# Side-chain replacements in a minibinder against a DUF3788 family protein

Target, a DUF3788 family protein from a Saprospiraceae bacterium: MSEEPVISVFQDKDQMPDAQGLKIQLEDTYAYWNNIHDFVLDHYPKAVELWSFFSKKYGWGYRLKDKRRAIIYLTPYSGYFVVTMLFGPRALASVYASDIDPWIKKTLEEGKQYPEGKVLRIPVKDATWLDSIKKLIAIKLAF

Starting binder, 81 residues: MELTEKQRILKAAYALFFFEGFAEDENGEPTYKKYLGITDEELEKAKEIAKENEELKEEALEYFFNPNEDSEPFEEFLKKR

This is the structural model for those sequences.
């Protein structure tokens, strides 16, 4: 299965996304974005929000982070968004030991090995993966 | 196999643009030192070069943002540069 690069719908470096623009682009999936966002902040109030313009090719990306790491990346598209999470070895071992959906474990096992761990990218077009994403956030926050 | 200066600068650029989320471990140590073995001096050089070389920034971002199966291990990616 071929994966496409994660490229934001927001491509103007001079215009950082705001809530109104995000709502317009995400349409019905804006509710899932907010649900994930609120889950992170409810369980980790120290998290800091950051929009970053990565490049003209990749556009604006959104992160929830602390001084140590990004907890989760969110990349907006037209009508949906992609969740990106990086798992270091300890968090990854915890994911494999958990009862999370086997598709997620398989995706991580077969995925590209980055220098610092494994990266999971999940398109959020409906509620299918919402509970799994929250479980992954909870696992990642323990490390 | 040792990396060239150009390749080490690309490695440092990857740390600048990707490791922002892994900047420090639980002990306050920069994670890029642990995972990539680059020095603070190399990181500063990459910052200076990236100001004038947008291609360096794009190349570093390509490795992170392109998950396709053609992607090689990071060290092999660097060696081809």

The site combined aromatic and aliphatic target residues (F54, Y58, L86, Y114, P115) with basic ones (R63, R68, R69, R90) and the acidic E116. The binder approached it mainly through helices 1 and 4. Structures and binding changes were computed, not measured, and reflect a model's assessment of each variant's interface.

## E58L, L61N, P67T and F74L

This candidate was predicted to bind more weakly than the start, and the model could not place it reliably. In helix 4, binder E58 had touched target S55, and binder L61 had rested against target F54 and Y58. The binder's loop residue P67 had met target E3 and E4, and its F74, in helix 5, target P115. No single replacement could be blamed.

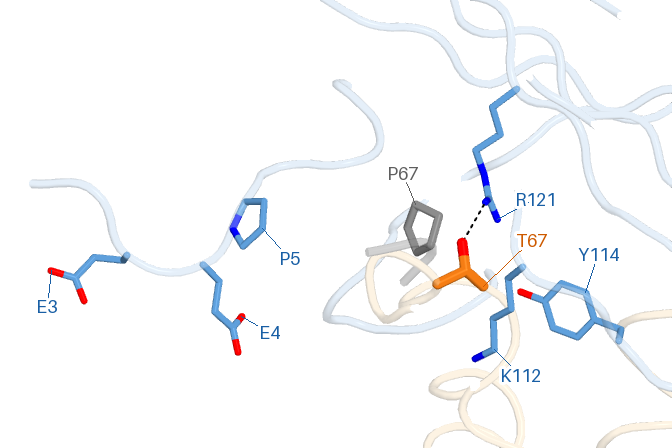
P67T near target E3, E4, P5 and K112, with the old side chain gray, the new one orange and target residues blue. Only one of the repeated predictions is pictured each time, with dashes for its possible hydrogen bonds; the text counts only contacts that most of the models share.

## Y63H

Predicted binding was reduced, again without a dependable pose. Binder Y63, in helix 4, had lain against target K112 and Y114, with a backbone hydrogen bond to K112. The smaller, more polar histidine ring probably covered that surface less well.

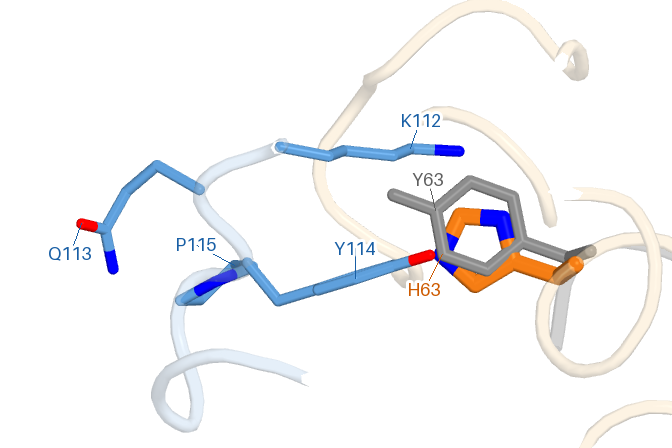
Y63H beside target K112, Q113, Y114 and P115.

## N68D

This replacement was predicted to be beneficial and gave a new running best. The binder's loop asparagine had grazed target E3, whereas aspartate grazed target K112. Binder E54 and E58 also gained contacts with target K56 and K57. Extra negative charge may have suited these lysines' surroundings, although D68 formed no salt bridge.

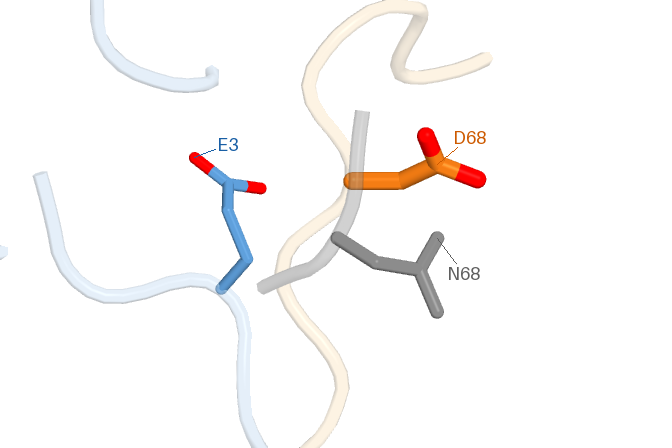
N68D with target E3.

## L36S

The candidate was less likely to bind, by the model. Binder L36, in helix 2, had rested on target P115, but serine made no lasting contact, and binder Y35 lost its packing against target E116. Serine was presumably too short and polar to cover the proline ring.

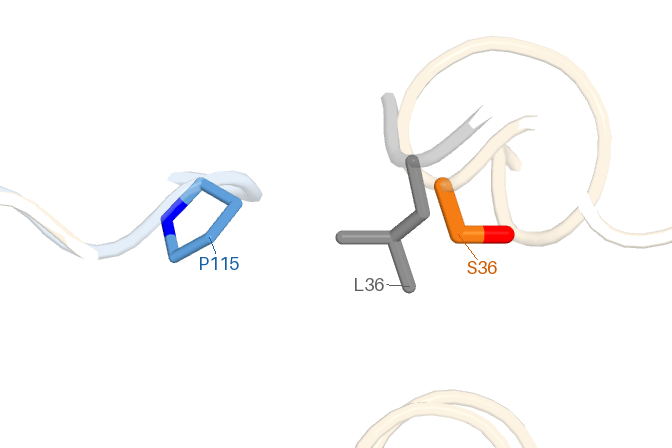
L36S opposite target P115.

## F65M

Predicted binding improved, and M65 joined D68 in the running best. In helix 4, the binder's phenylalanine had contacted target F54 and Y58; methionine kept only Y58. However, binder F17 now reached target F54, and binder E20 gained packing against target R69 and a backbone hydrogen bond with target A70. A flexible side chain may have let helix 1 settle differently.

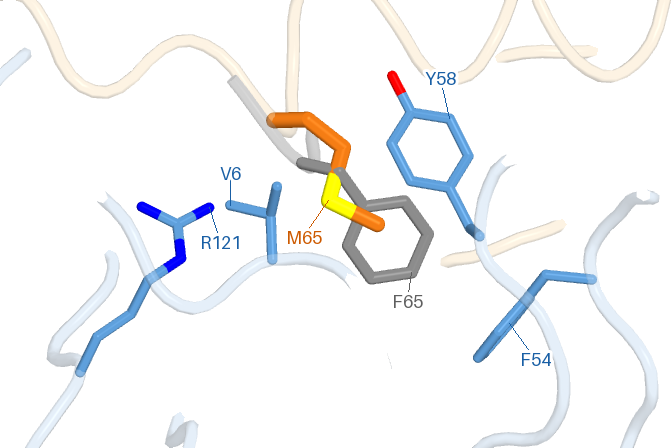
F65M among target V6, F54, Y58 and R121.

## M65L

Leucine was expected to reduce affinity sharply. It still touched target Y58, so the local contacts did not explain the result, although binder T31 lost a hydrogen bond to target E116. Branched leucine may have fitted less readily than unbranched methionine.

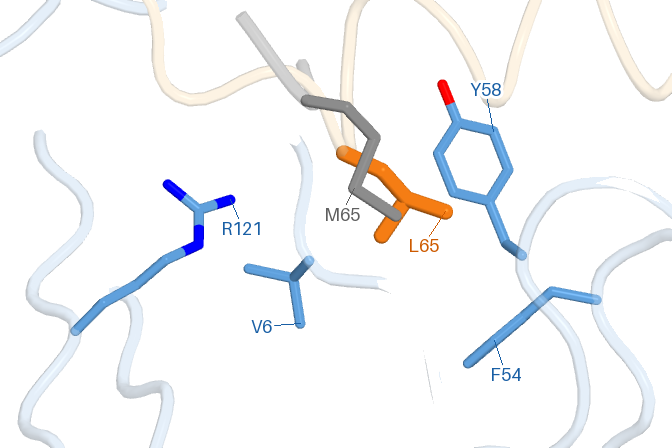
M65L among target V6, F54, Y58 and R121.

## E24K

The charge reversal was predicted to be strongly deleterious. Binder E24, in the loop after helix 1, had formed salt bridges with target R68 and R90. Lysine still lay against R68 but could pair with neither arginine, and binder F22, T31 and Y35 lost contacts too. Charge mismatch was the likely cause.

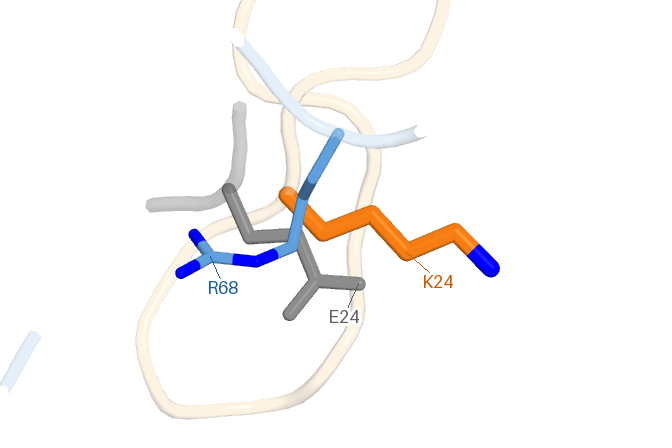
E24K near target R68, with the old binder laid onto the new pose.

## A23G

This candidate was predicted to bind more tightly and became the running best. The binder's loop alanine had only brushed target R69, and glycine had no persistent contact. Binder Y14 regained packing against target E116, while binder E24 lost its salt bridge to target R90. The contacts offered no clear explanation, though glycine may have eased the turn out of helix 1.

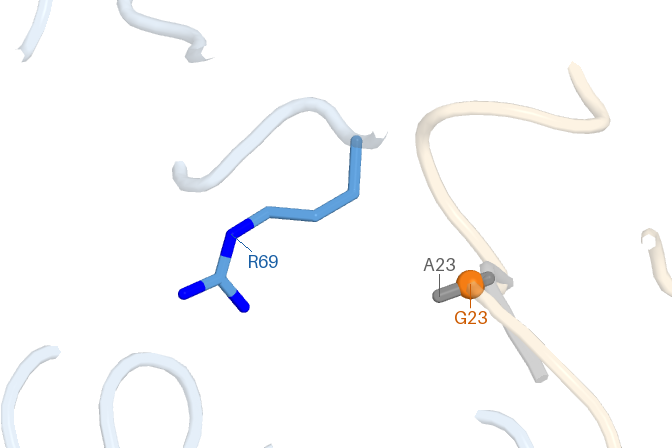
A23G beside target R69.

## E24K with G23 present

Predicted binding fell steeply in this background too. The salt bridge from binder E24 to target R68 gave way to two positive charges close together, and binder G21 lost its backbone hydrogen bond to target Y73. This strengthened the inference that the patch disfavored lysine.

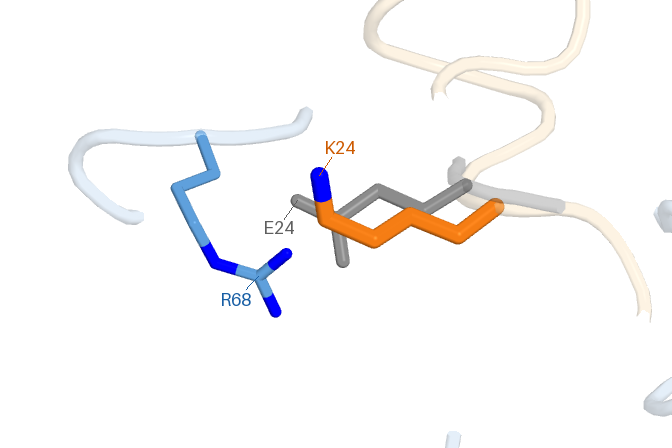
E24K beside target R68.

## E20W

The candidate was much less likely to bind, by the model. Binder E20, in helix 1, had formed salt bridges with target R63 and K65 and a backbone hydrogen bond with target A70. Tryptophan instead lay against target R68 and R69, hydrogen bonding to the R68 backbone. In this position, the ring apparently did not compensate for the lost charge pairs.

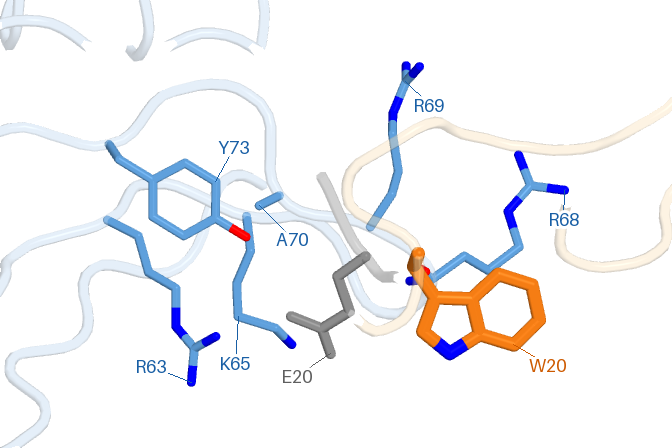
E20W with target R63, K65, R68, R69, A70 and Y73.

## Y14F, F22Q, Y35F and E69Q

Together these replacements were expected to reduce affinity greatly. In helix 1, binder F22 had nestled among target L86, Y114, E116, G117 and V119, whereas glutamine only hydrogen bonded to target Y73. Without its hydroxyl, binder residue 14 lost its hydrogen bond and packing with target E116. Binder F35 kept target E116 but lost P89, and the binder's loop residue Q69 removed a like-charge encounter with target E3. Losing the F22 packing was a plausible cause, but was not isolated.

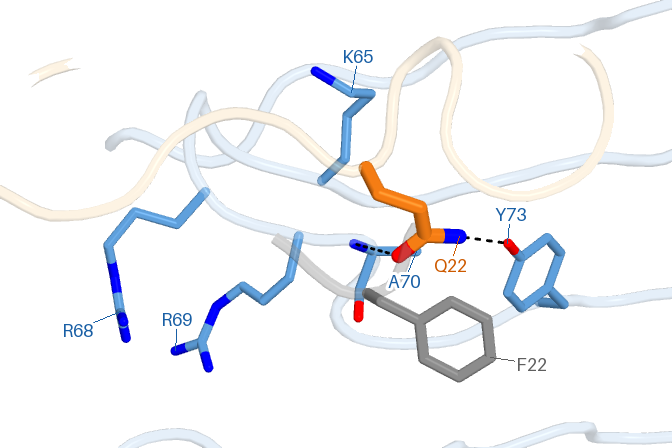
F22Q with target K65, R68, R69, A70 and Y73, the old binder laid onto the new pose.

## F18A, E20W, N27D and F64Y

The combination was predicted to be beneficial, and all four replacements entered the running best. Binder W20 now lay against target S52, F54 and R63, a different surface from the one it had met as a lone replacement. Nearby in helix 1, binder A18 gave up the phenylalanine's contact with target L86, perhaps allowing that rearrangement.

The binder's loop residue 27, previously without a stable partner, formed a salt bridge with target R90, although binder E24 lost its own with target R68. In helix 4, binder Y64 kept target L86 and the backbone hydrogen bonds to target Y114 and R121, but no longer packed against Y114 or V119. Credit belonged to the set, and the effect of tryptophan appeared to depend on its companions.

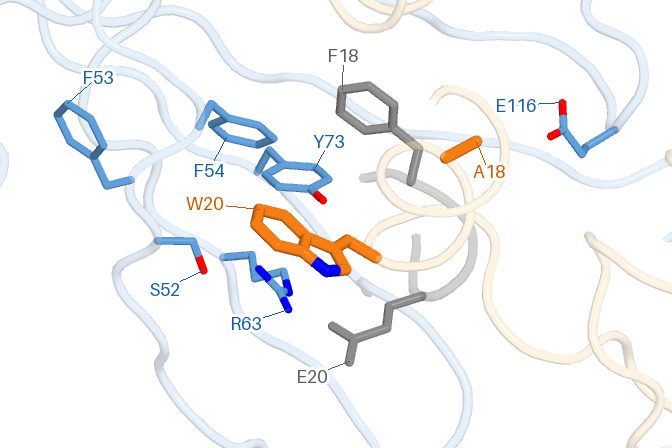
E20W and F18A near target S52, F54, R63 and E116, with the old binder laid onto the new pose.

## E26K

This candidate was predicted to bind far more weakly. The binder's loop glutamate had rested against target R90 and F143, but lysine scarcely reached R90. The neighboring salt bridge from binder D27 to target R90 also disappeared. Positive charge probably unsettled the acidic loop on this basic surface.

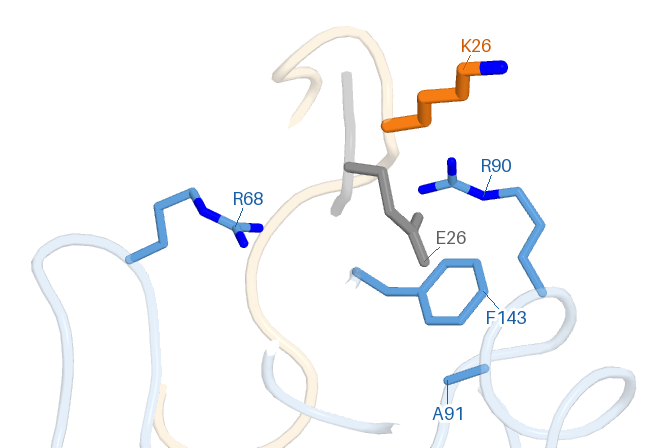
E26K near target R68, R90, A91 and F143.

## Y35F

Removing the hydroxyl was predicted to be deleterious. In helix 2, both binder rings contacted target P89, P115 and E116, leaving the result largely unexplained, although binder E26 lost target F143. The polar tip may have suited this position without forming a hydrogen bond to the target.

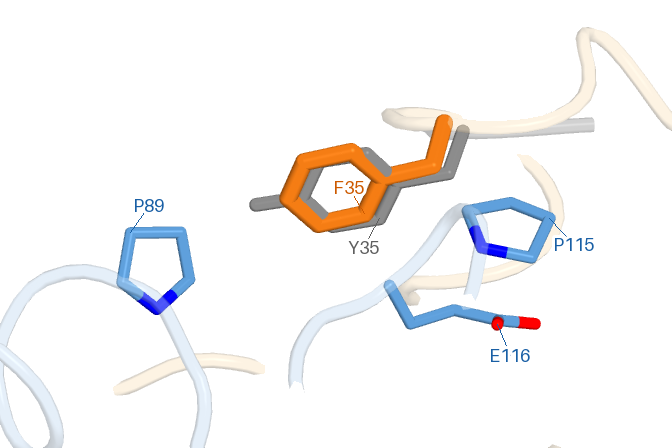
Y35F against target P89, P115 and E116.

## L36Y

Predicted binding was reduced. Binder Y36 kept leucine's contact with target P115 and added packing and a hydrogen bond with target E116, but binder Y14 lost those same interactions. The larger ring seemed to displace an existing partner. With serine also disfavored, a medium-sized nonpolar side chain looked most suitable.

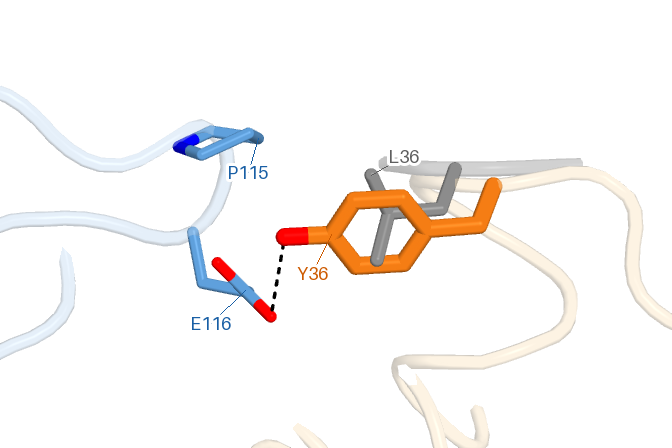
L36Y beside target P115 and E116.

## A18P, G23M, E62T and M65F

This set was expected to reduce affinity substantially. Binder M23 gained packing against target R68, R69 and A70, and binder F65 added target V6. Binder T62, like the glutamate before it, only skimmed target Y58. However, binder W20 left target S52, F54 and R63, while binder P18 now brushed the latter two. Proline may have distorted helix 1, though the individual effects could not be separated.

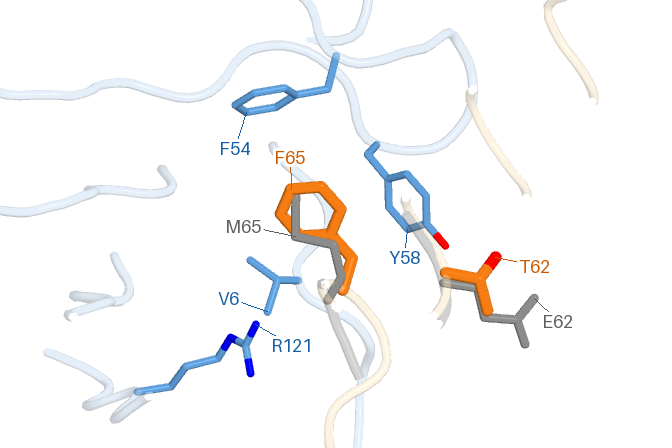
M65F and E62T near target V6, F54, Y58 and R121.

## F22I

Isoleucine was predicted to be strongly deleterious. Binder F22 had contacted target L86, E116, G117 and V119, whereas I22 held no consistent contact. Binder G21 also lost its backbone hydrogen bonds to target A70 and Y73. Hydrophobicity alone was apparently insufficient without the reach and flat face of the ring.

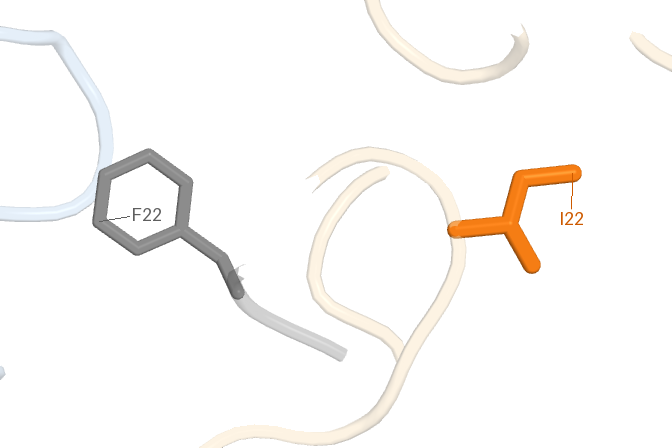
F22I, with the old binder laid onto the new pose and no target residue near enough to draw.

## The final design

The best design overall carried F18A, E20W, A23G, N27D, F64Y, F65M and N68D. It was predicted to bind far more tightly than the start, with a confidently modelled interface.

Final binder: MELTEKQRILKAAYALFAFWGFGEDEDGEPTYKKYLGITDEELEKAKEIAKENEELKEEALEYYMNPDEDSEPFEEFLKKR

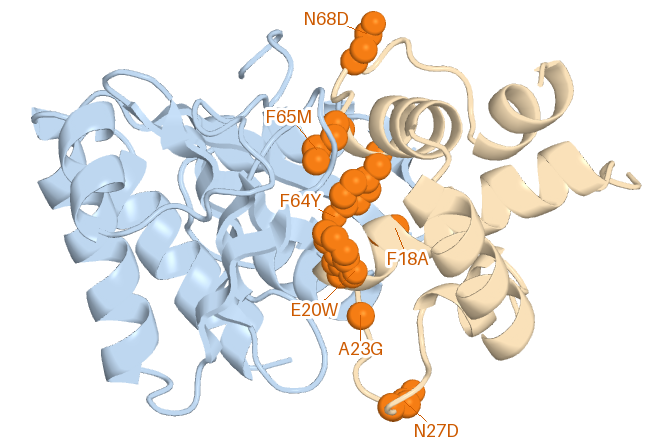
The final complex, with the target pale blue, the binder pale orange and side chains that differ from the start as orange spheres.

## What this target wants from a binder

The predictions favored phenylalanine at binder position 22, against target L86 and V119, with neighboring G21 bonded through its backbone to target A70 and Y73. Around target P115 and E116, they favored binder Y35 and a medium-sized L36 that left room for Y14. In helix 4, binder L61 and a flexible M65 covered target F54 and Y58, while an aromatic Y63 lay along target K112 and Y114. Binder W20 was favored only in company with A18, D27 and Y64.

Facing target R68 and R90, the predictions favored a flexible, acidic binder loop of G23, E24, E26 and D27, with further negative charge at binder position 68. They disfavored lysine at binder positions 24 and 26, loss of the ring at 22, serine or tyrosine at 36, phenylalanine at 35, histidine at 63 and leucine at 65.